Fitting a minibinder to a haloacid dehalogenase-like hydrolase

A phenylalanine sits on a strand of this target, its aromatic ring flanked by an arginine and a lysine, with the start of a helix nearby. The protein is a haloacid dehalogenase-like hydrolase from Pirellulaceae, possibly just one domain of it, and a 79-residue minibinder meets the site with its first and third helices.

The target sequence: MERKRIIYIDVDDTLIRTFGTKQIPMTSCVDYVRRMHADGHTLYCWSRGGAEYSRDVAASLGIDECFLGFLPKPDVVLDDRGADLLDYCEFILPSNASNH

The starting binder: NNIEKLSPAQLARYIEYAKTFKLLKEVFEEWVAEGKLSKKAKKEIERLIKEFEKEIKKAEDLNKIMHLNEQITDVLARQ

The predicted pose of the binder on its target:
């Protein structure tokens, strides 16, 4: 059984793209969320738009229950490693979600 | 076509992709009417729409259907 991971999922230009008034699901990324949840990974949804916005979008896509929590993206991070905390993380572009 | 052969999970995916395509066609038609698309982009999206409609009827390759929607989205996003 693979190691269970903590995965943060962005909203804009990741789960949806917006054209005028229409929000278009990015279905490869939505499928990624469903697969990671089904595999037992812990998922958080976050956005510059804030926690409520993140929850509302996830709910509109029918994937809000896949997430343990919803967060704003931070303005400030107090951490002993500073920007090096990003060295821990694997970063995946939305275009690569179907292959991960 | 193979719609009757789809598992419940595959059928849910099929329905989701068809709904997304409907939204994409609405955006496309609005942008054509508003003159927001180059001739090249309009022609490419028309080609992708025809291909999607062919593939959705077959219901043979859900991943191809998903990726066709994303190709249409990408062309729109580059405008």
């Amino acid at each position: 059984m693979e190691r269970k991971r903590i995965i943060y999922i962005d909203v804009d230009d990741t789960l949806i793209r917006t054209f005028g008034t229409k929000q278009i699901p990015m279905t490869s990324c939505v499928d990624y969320v469903r697969r990671m949840h089904a595999d037992g990974h812990t998922l958080y949804c976050w956005s510059r738009g804030g926690a409520e916005y993140s929850r509302d979008v996830a709910a509109s896509l029918g994937i809000d229950e896949c997430f343990l929590g919803f967060l704003p993206k931070p303005d400030v991070v107090l951490d002993d490693r500073g920007a090096d905390l990003l060295d821990y993380c694997e970063f995946i572009l939305p275009s690569n979600a179907s292959n991960h | 076509n193979n719609i009757e052969k789809l598992s419940p999970a595959q059928l849910a995916r099929y329905i989701e992709y068809a709904k997304t395509f409907k939204l994409l066609k609405e955006v496309f038609e609005e942008w054509v009417a508003e003159g927001k698309l180059s001739k090249k982009a309009k022609k490419e999206i028309e080609r992708l729409i025809k291909e999607f409609e062919k593939e959705i009827k077959k219901a043979e390759d859900l991943n191809k259907i998903m990726h066709l929607n994303e190709q249409i989205t990408d062309v729109l996003a580059r405008q």

Every structure and outcome here is computed, so the effects are plausible predictions that no experiment has checked. Each round makes one replacement in the current lead, the best design so far, and is compared with it.

Would you expect E30P to loosen the binder's hold on the target? Yes, the predicted hold is far looser. Glu30, in the binder's first helix, forms a salt bridge with the target's Lys22, while the proline variant cannot be placed on the target with any certainty. Proline removes the charge and also lacks the backbone NH that a helix needs, so either could be responsible. The starting design remains the current lead.

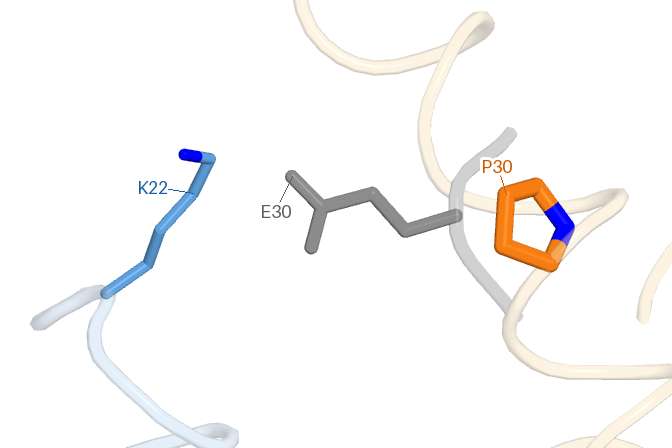
E30P near the target's Lys22, with the variant laid onto the earlier design's pose; in the close-ups the old side chain is gray, the new one orange and target residues blue. Each close-up shows one of several predicted models, with close polar atoms joined by dashes; the discussion ignores those that don't recur across predictions.

Should A77L be carried forward? No, it is predicted to undermine binding. Ala77, in the third helix, rests against the target's Arg17 and Phe19, and leucine touches the same pair. Elsewhere the binder's Thr73 loses Arg17, while its Thr20 gains contact with the target's Pro25. The larger side chain may be nudging the helix out of a close fit.

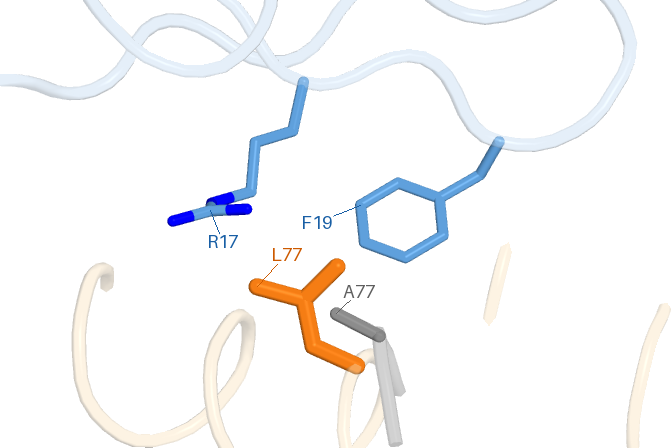
A77L beside the target's Arg17 and Phe19.

Weaker or stronger: the binder with E70D? Much stronger, by prediction. Glu70, in the third helix, hydrogen-bonds to the backbone of the target's Thr27 and Ser28 and to the Ser28 side chain. Aspartate keeps these bonds and adds the Thr27 side chain. The binder's Met66 also gains a backbone hydrogen bond to Thr27 and contact with the target's Asp31, although the binder's Tyr17 loses its bond to Asp31, and its Glu16 no longer sits near that like charge.

Thr27 and Ser28 begin a target helix, where exposed backbone NH groups welcome a negative charge. The shorter aspartate probably caps that helix more snugly. The E70D variant becomes the current lead.

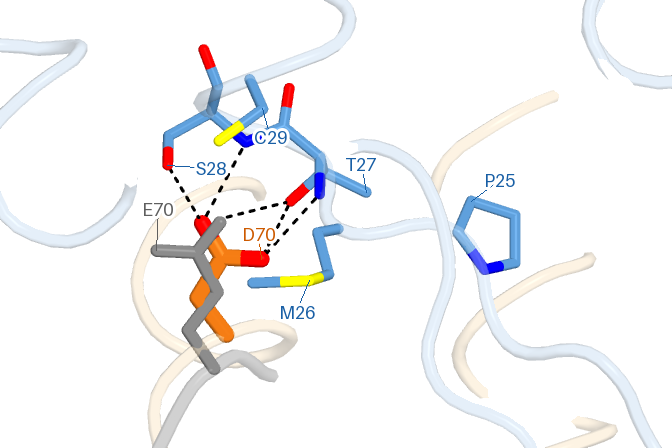
E70D with the target's Pro25, Met26, Thr27, Ser28 and Cys29.

Is the L23I variant going to bind the target worse? Yes, worse in the model. Leu23, in the first helix, lies against the target's Ile24, and isoleucine keeps that contact while adding Lys22. The contacts don't account for the decline, though a side chain that branches next to the backbone may sit less comfortably in this helix. Leucine stays.

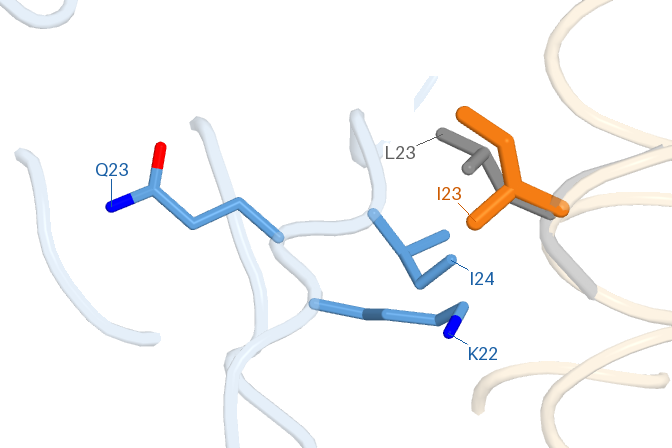
L23I next to the target's Lys22, Gln23 and Ile24.

What does E16M do to how well the binder recognises the target? Predicted recognition looks essentially the same. Glu16, in the first helix, makes a salt bridge with the target's Arg34, whereas methionine settles against the target's Pro25 and Val30. The new nonpolar contact seems to make up for the lost charge pair, and the current lead is unchanged.

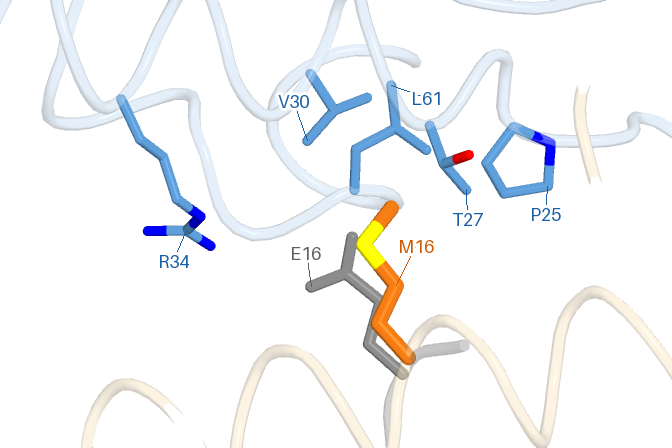
E16M among the target's Pro25, Thr27, Val30, Arg34 and Leu61.

Is the L23A variant predicted to strengthen or weaken binding? Neither; it stays about the same. Where the binder's leucine leans on the target's Ile24, alanine only grazes Ile24 and Lys22. That contact apparently contributes little, and alanine's ease in a helix may explain why it is tolerated where isoleucine is not. With nothing gained, Leu23 is kept.

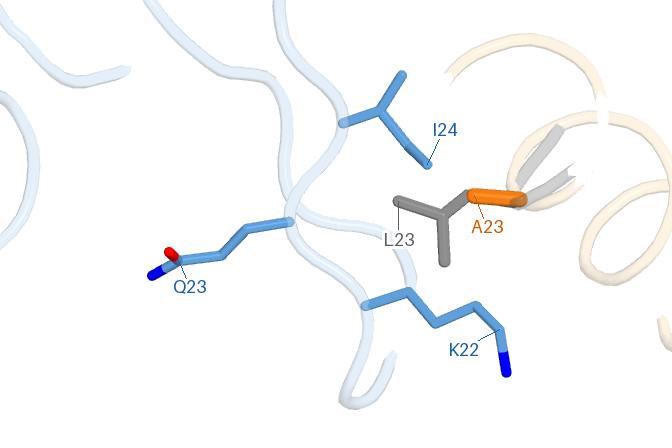
L23A facing the target's Lys22, Gln23 and Ile24.

Would you expect R13W to loosen the binder's grip? Yes, the computed grip is far looser. Arg13, in the first helix, lies against the target's Arg34 despite their shared positive charge, and tryptophan finds no lasting contact with the target. Removing a repulsion might have been expected to help, so the contacts explain this poorly. Perhaps the bulky ring disturbs the binder itself. Arg13 stays.

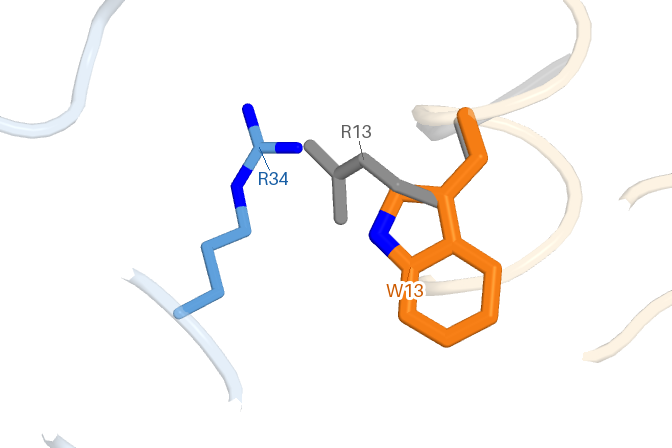
R13W with the target's Arg34.

Does T73I belong in the next design? No, it seems to undermine predicted binding. Thr73, in the third helix, touches the target's Arg17 and Phe19, and isoleucine extends that reach to Ile24 and Met26. Touching more of the target is no guarantee of a better fit. The replacement trades a hydroxyl for nonpolar bulk beside a charged arginine, which may be a poor match.

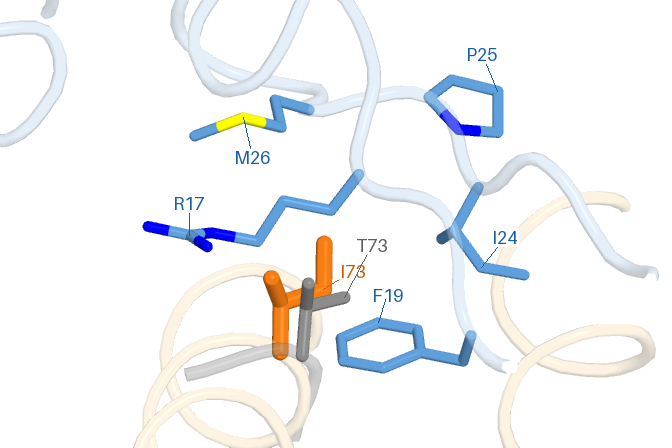
T73I with the target's Arg17, Phe19, Ile24, Pro25 and Met26.

Weaker or stronger: the binder with D70Y? The prediction is far weaker. The binder's Asp70 is hydrogen-bonded to the target's Thr27 and Ser28, and tyrosine gives all of that up to lie against Met26 and Ser95. The salt bridge from the binder's Glu30 to the target's Lys22 disappears too. A large, neutral ring presumably cannot replace a carboxylate at the start of the target helix, so aspartate stays.

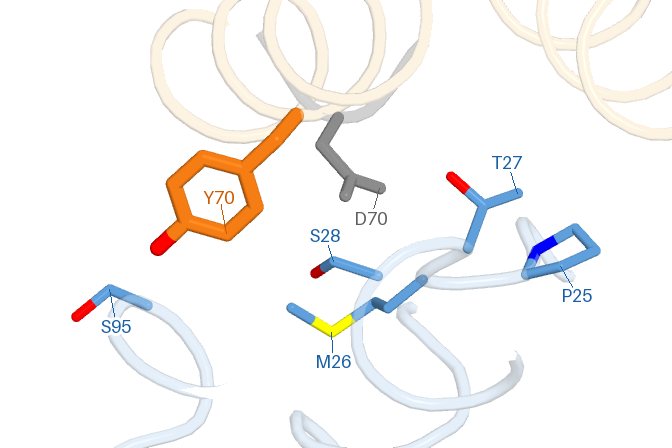
D70Y with the target's Pro25, Met26, Thr27, Ser28 and Ser95.

Will the V27R variant bind the target worse? Yes, far worse according to the model. The binder's Val27, in the first helix, nestles against the target's Phe19 and Lys22, and with arginine there, no reliable bound arrangement emerges. A long, positive side chain probably fits badly in a compact nonpolar spot next to a lysine. The replacement is dropped.

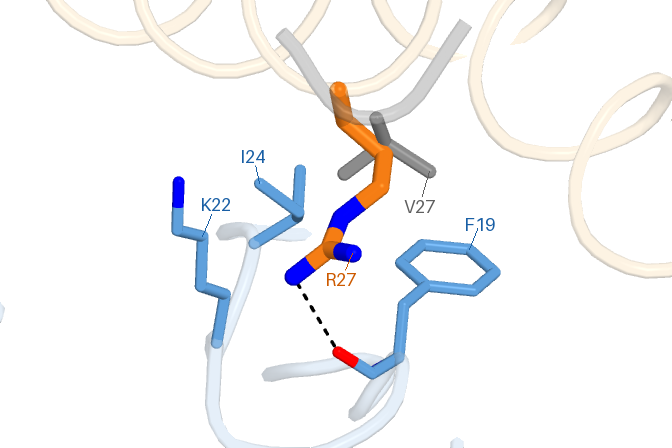
V27R beside the target's Phe19, Lys22 and Ile24.

How does I56F affect recognition of the target? Modelled recognition is about the same. Position 56 is in the binder's second helix, and neither isoleucine nor phenylalanine makes a stable contact with the target. One hydrophobic residue appears to stand in for another away from the interface, and the current lead keeps Ile56.

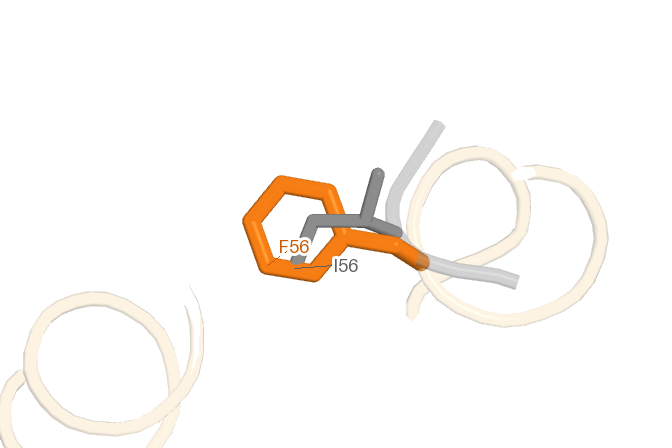
I56F, with no target residue close enough to be drawn.

Is M66Q predicted to strengthen or weaken binding? To weaken it, and by a lot. Met66, in the third helix, covers the target's Thr27, Ser28 and Asp31, and its backbone hydrogen-bonds to Thr27. Glutamine still touches Thr27 and Ser28 and forms hydrogen bonds to the Thr27 backbone and to Asp31. That looks respectable, but an amide must shed water to make such bonds, and methionine's nonpolar cover may be worth more. Met66 stays.

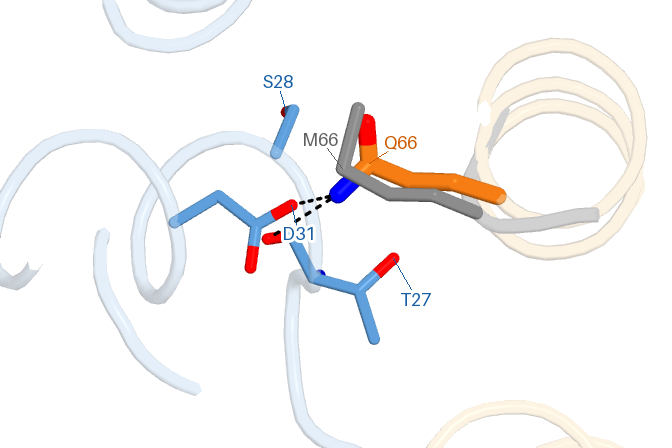
M66Q against the target's Thr27, Ser28 and Asp31.

Would you expect E16D to loosen the binder's hold? Yes, the model has it loosening. The binder's Glu16 reaches the target's Arg34 for a salt bridge, but aspartate, one carbon shorter, only brushes it. Since methionine is tolerated here, length seems to matter more than charge: the long side chains each find a partner, while aspartate falls short. Glutamate is retained.

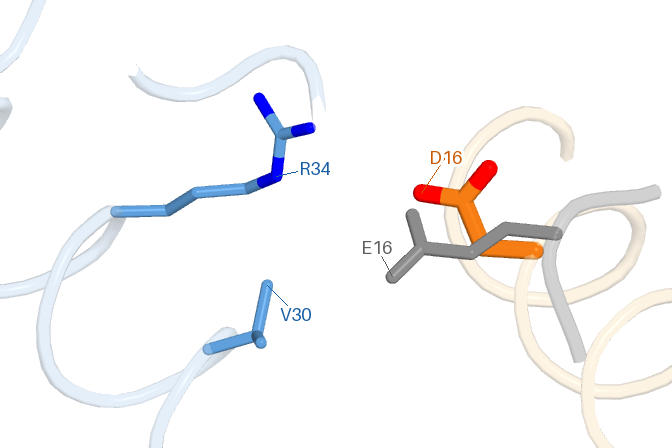
E16D near the target's Val30 and Arg34.

Should T73N be carried forward? Yes, it is predicted to boost binding. Like the binder's threonine, asparagine touches the target's Arg17 and Phe19, but it also hydrogen-bonds to Arg17. Next door, the binder's Asp74 gains a salt bridge with the same arginine. Together with the isoleucine result, this suggests that the position rewards a polar partner for Arg17 over extra hydrophobic surface. The design carrying E70D and T73N becomes the current lead.

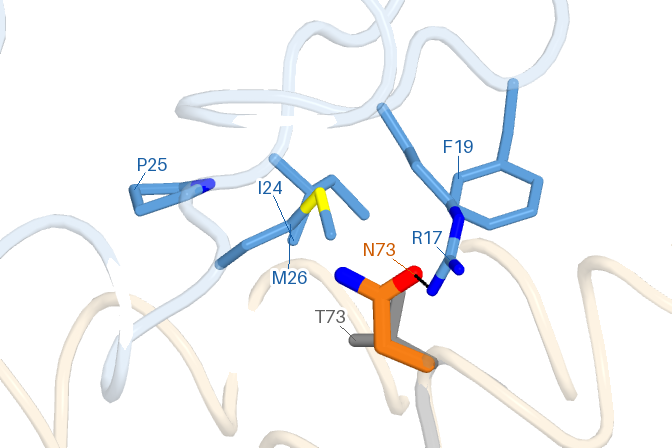
T73N with the target's Arg17, Phe19, Ile24, Pro25 and Met26.

Weaker or stronger: the binder with A12E? Neither, as computed. Ala12, in the first helix, has no consistent contact with the target, and glutamate just skims the target's Arg34. Meanwhile the binder's Arg13 loses contact with Arg34 at no apparent net cost, a further hint that this contact alone doesn't explain the tryptophan result. Ala12 stays.

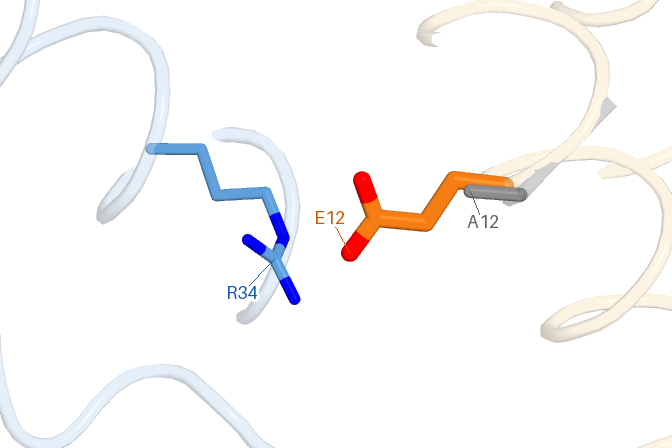
A12E near the target's Arg34.

Is L23A, now made in the current lead with Asn73, going to bind the target worse? No, predicted binding is about equal. This time alanine keeps leucine's contact with the target's Ile24. The binder's Glu26 and Val27 stop pressing against the target's Lys22, and Glu26 forms a salt bridge with it instead. These shifts seem to balance, and Leu23 remains.

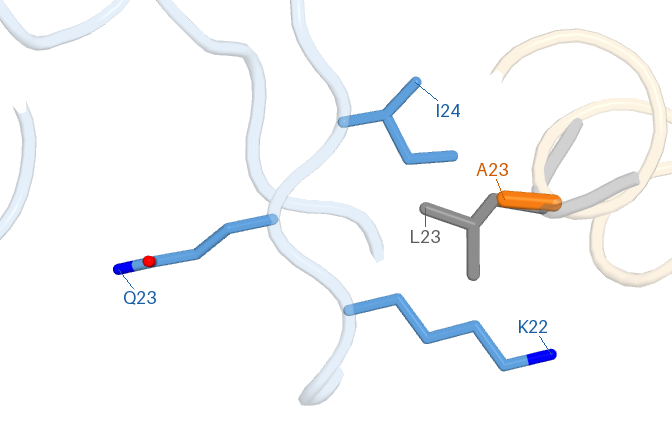
L23A with the target's Lys22, Gln23 and Ile24.

The best design overall carries E70D and T73N. It is predicted to bind far better than the starting design, and its interface is modelled with confidence.

Its sequence: NNIEKLSPAQLARYIEYAKTFKLLKEVFEEWVAEGKLSKKAKKEIERLIKEFEKEIKKAEDLNKIMHLNDQINDVLARQ

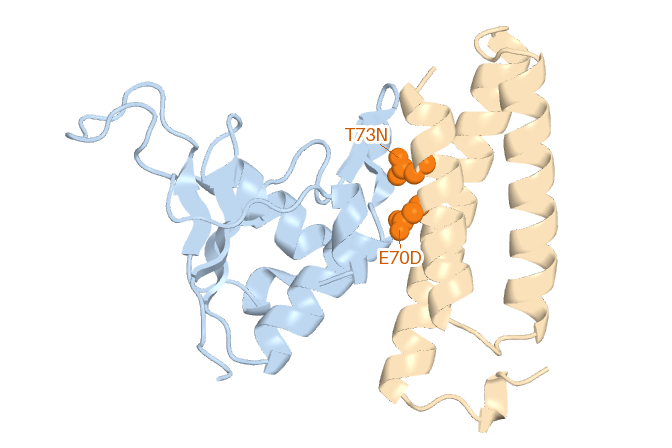
The final complex, with the target pale blue, the binder pale orange and the side chains that differ from the start as orange spheres.

So what does this target want? At the helix beginning with its Thr27 and Ser28, the predictions favor a short carboxylate at binder position 70 and methionine's nonpolar cover at 66. At the target's Arg17, they favor a hydrogen-bonding asparagine at 73, with Asp74 alongside. The target's Phe19 is surrounded by the binder's Val27, Trp31, Leu76 and Ala77, and of these, the compact residues at 27 and 77 both fare better than the larger ones tried.

Around the edge, the predictions favor keeping the binder's Glu30 opposite the target's Lys22, keeping Arg13 for reasons that remain unclear, and giving position 16 a side chain long enough to find a partner. Position 23 accepts leucine or alanine, and 12 and 56 tolerate the replacements tried. The choices to avoid are proline at 30, arginine at 27, aromatic rings at 13 or 70, glutamine at 66, aspartate at 16, isoleucine at 23 or 73, and leucine at 77.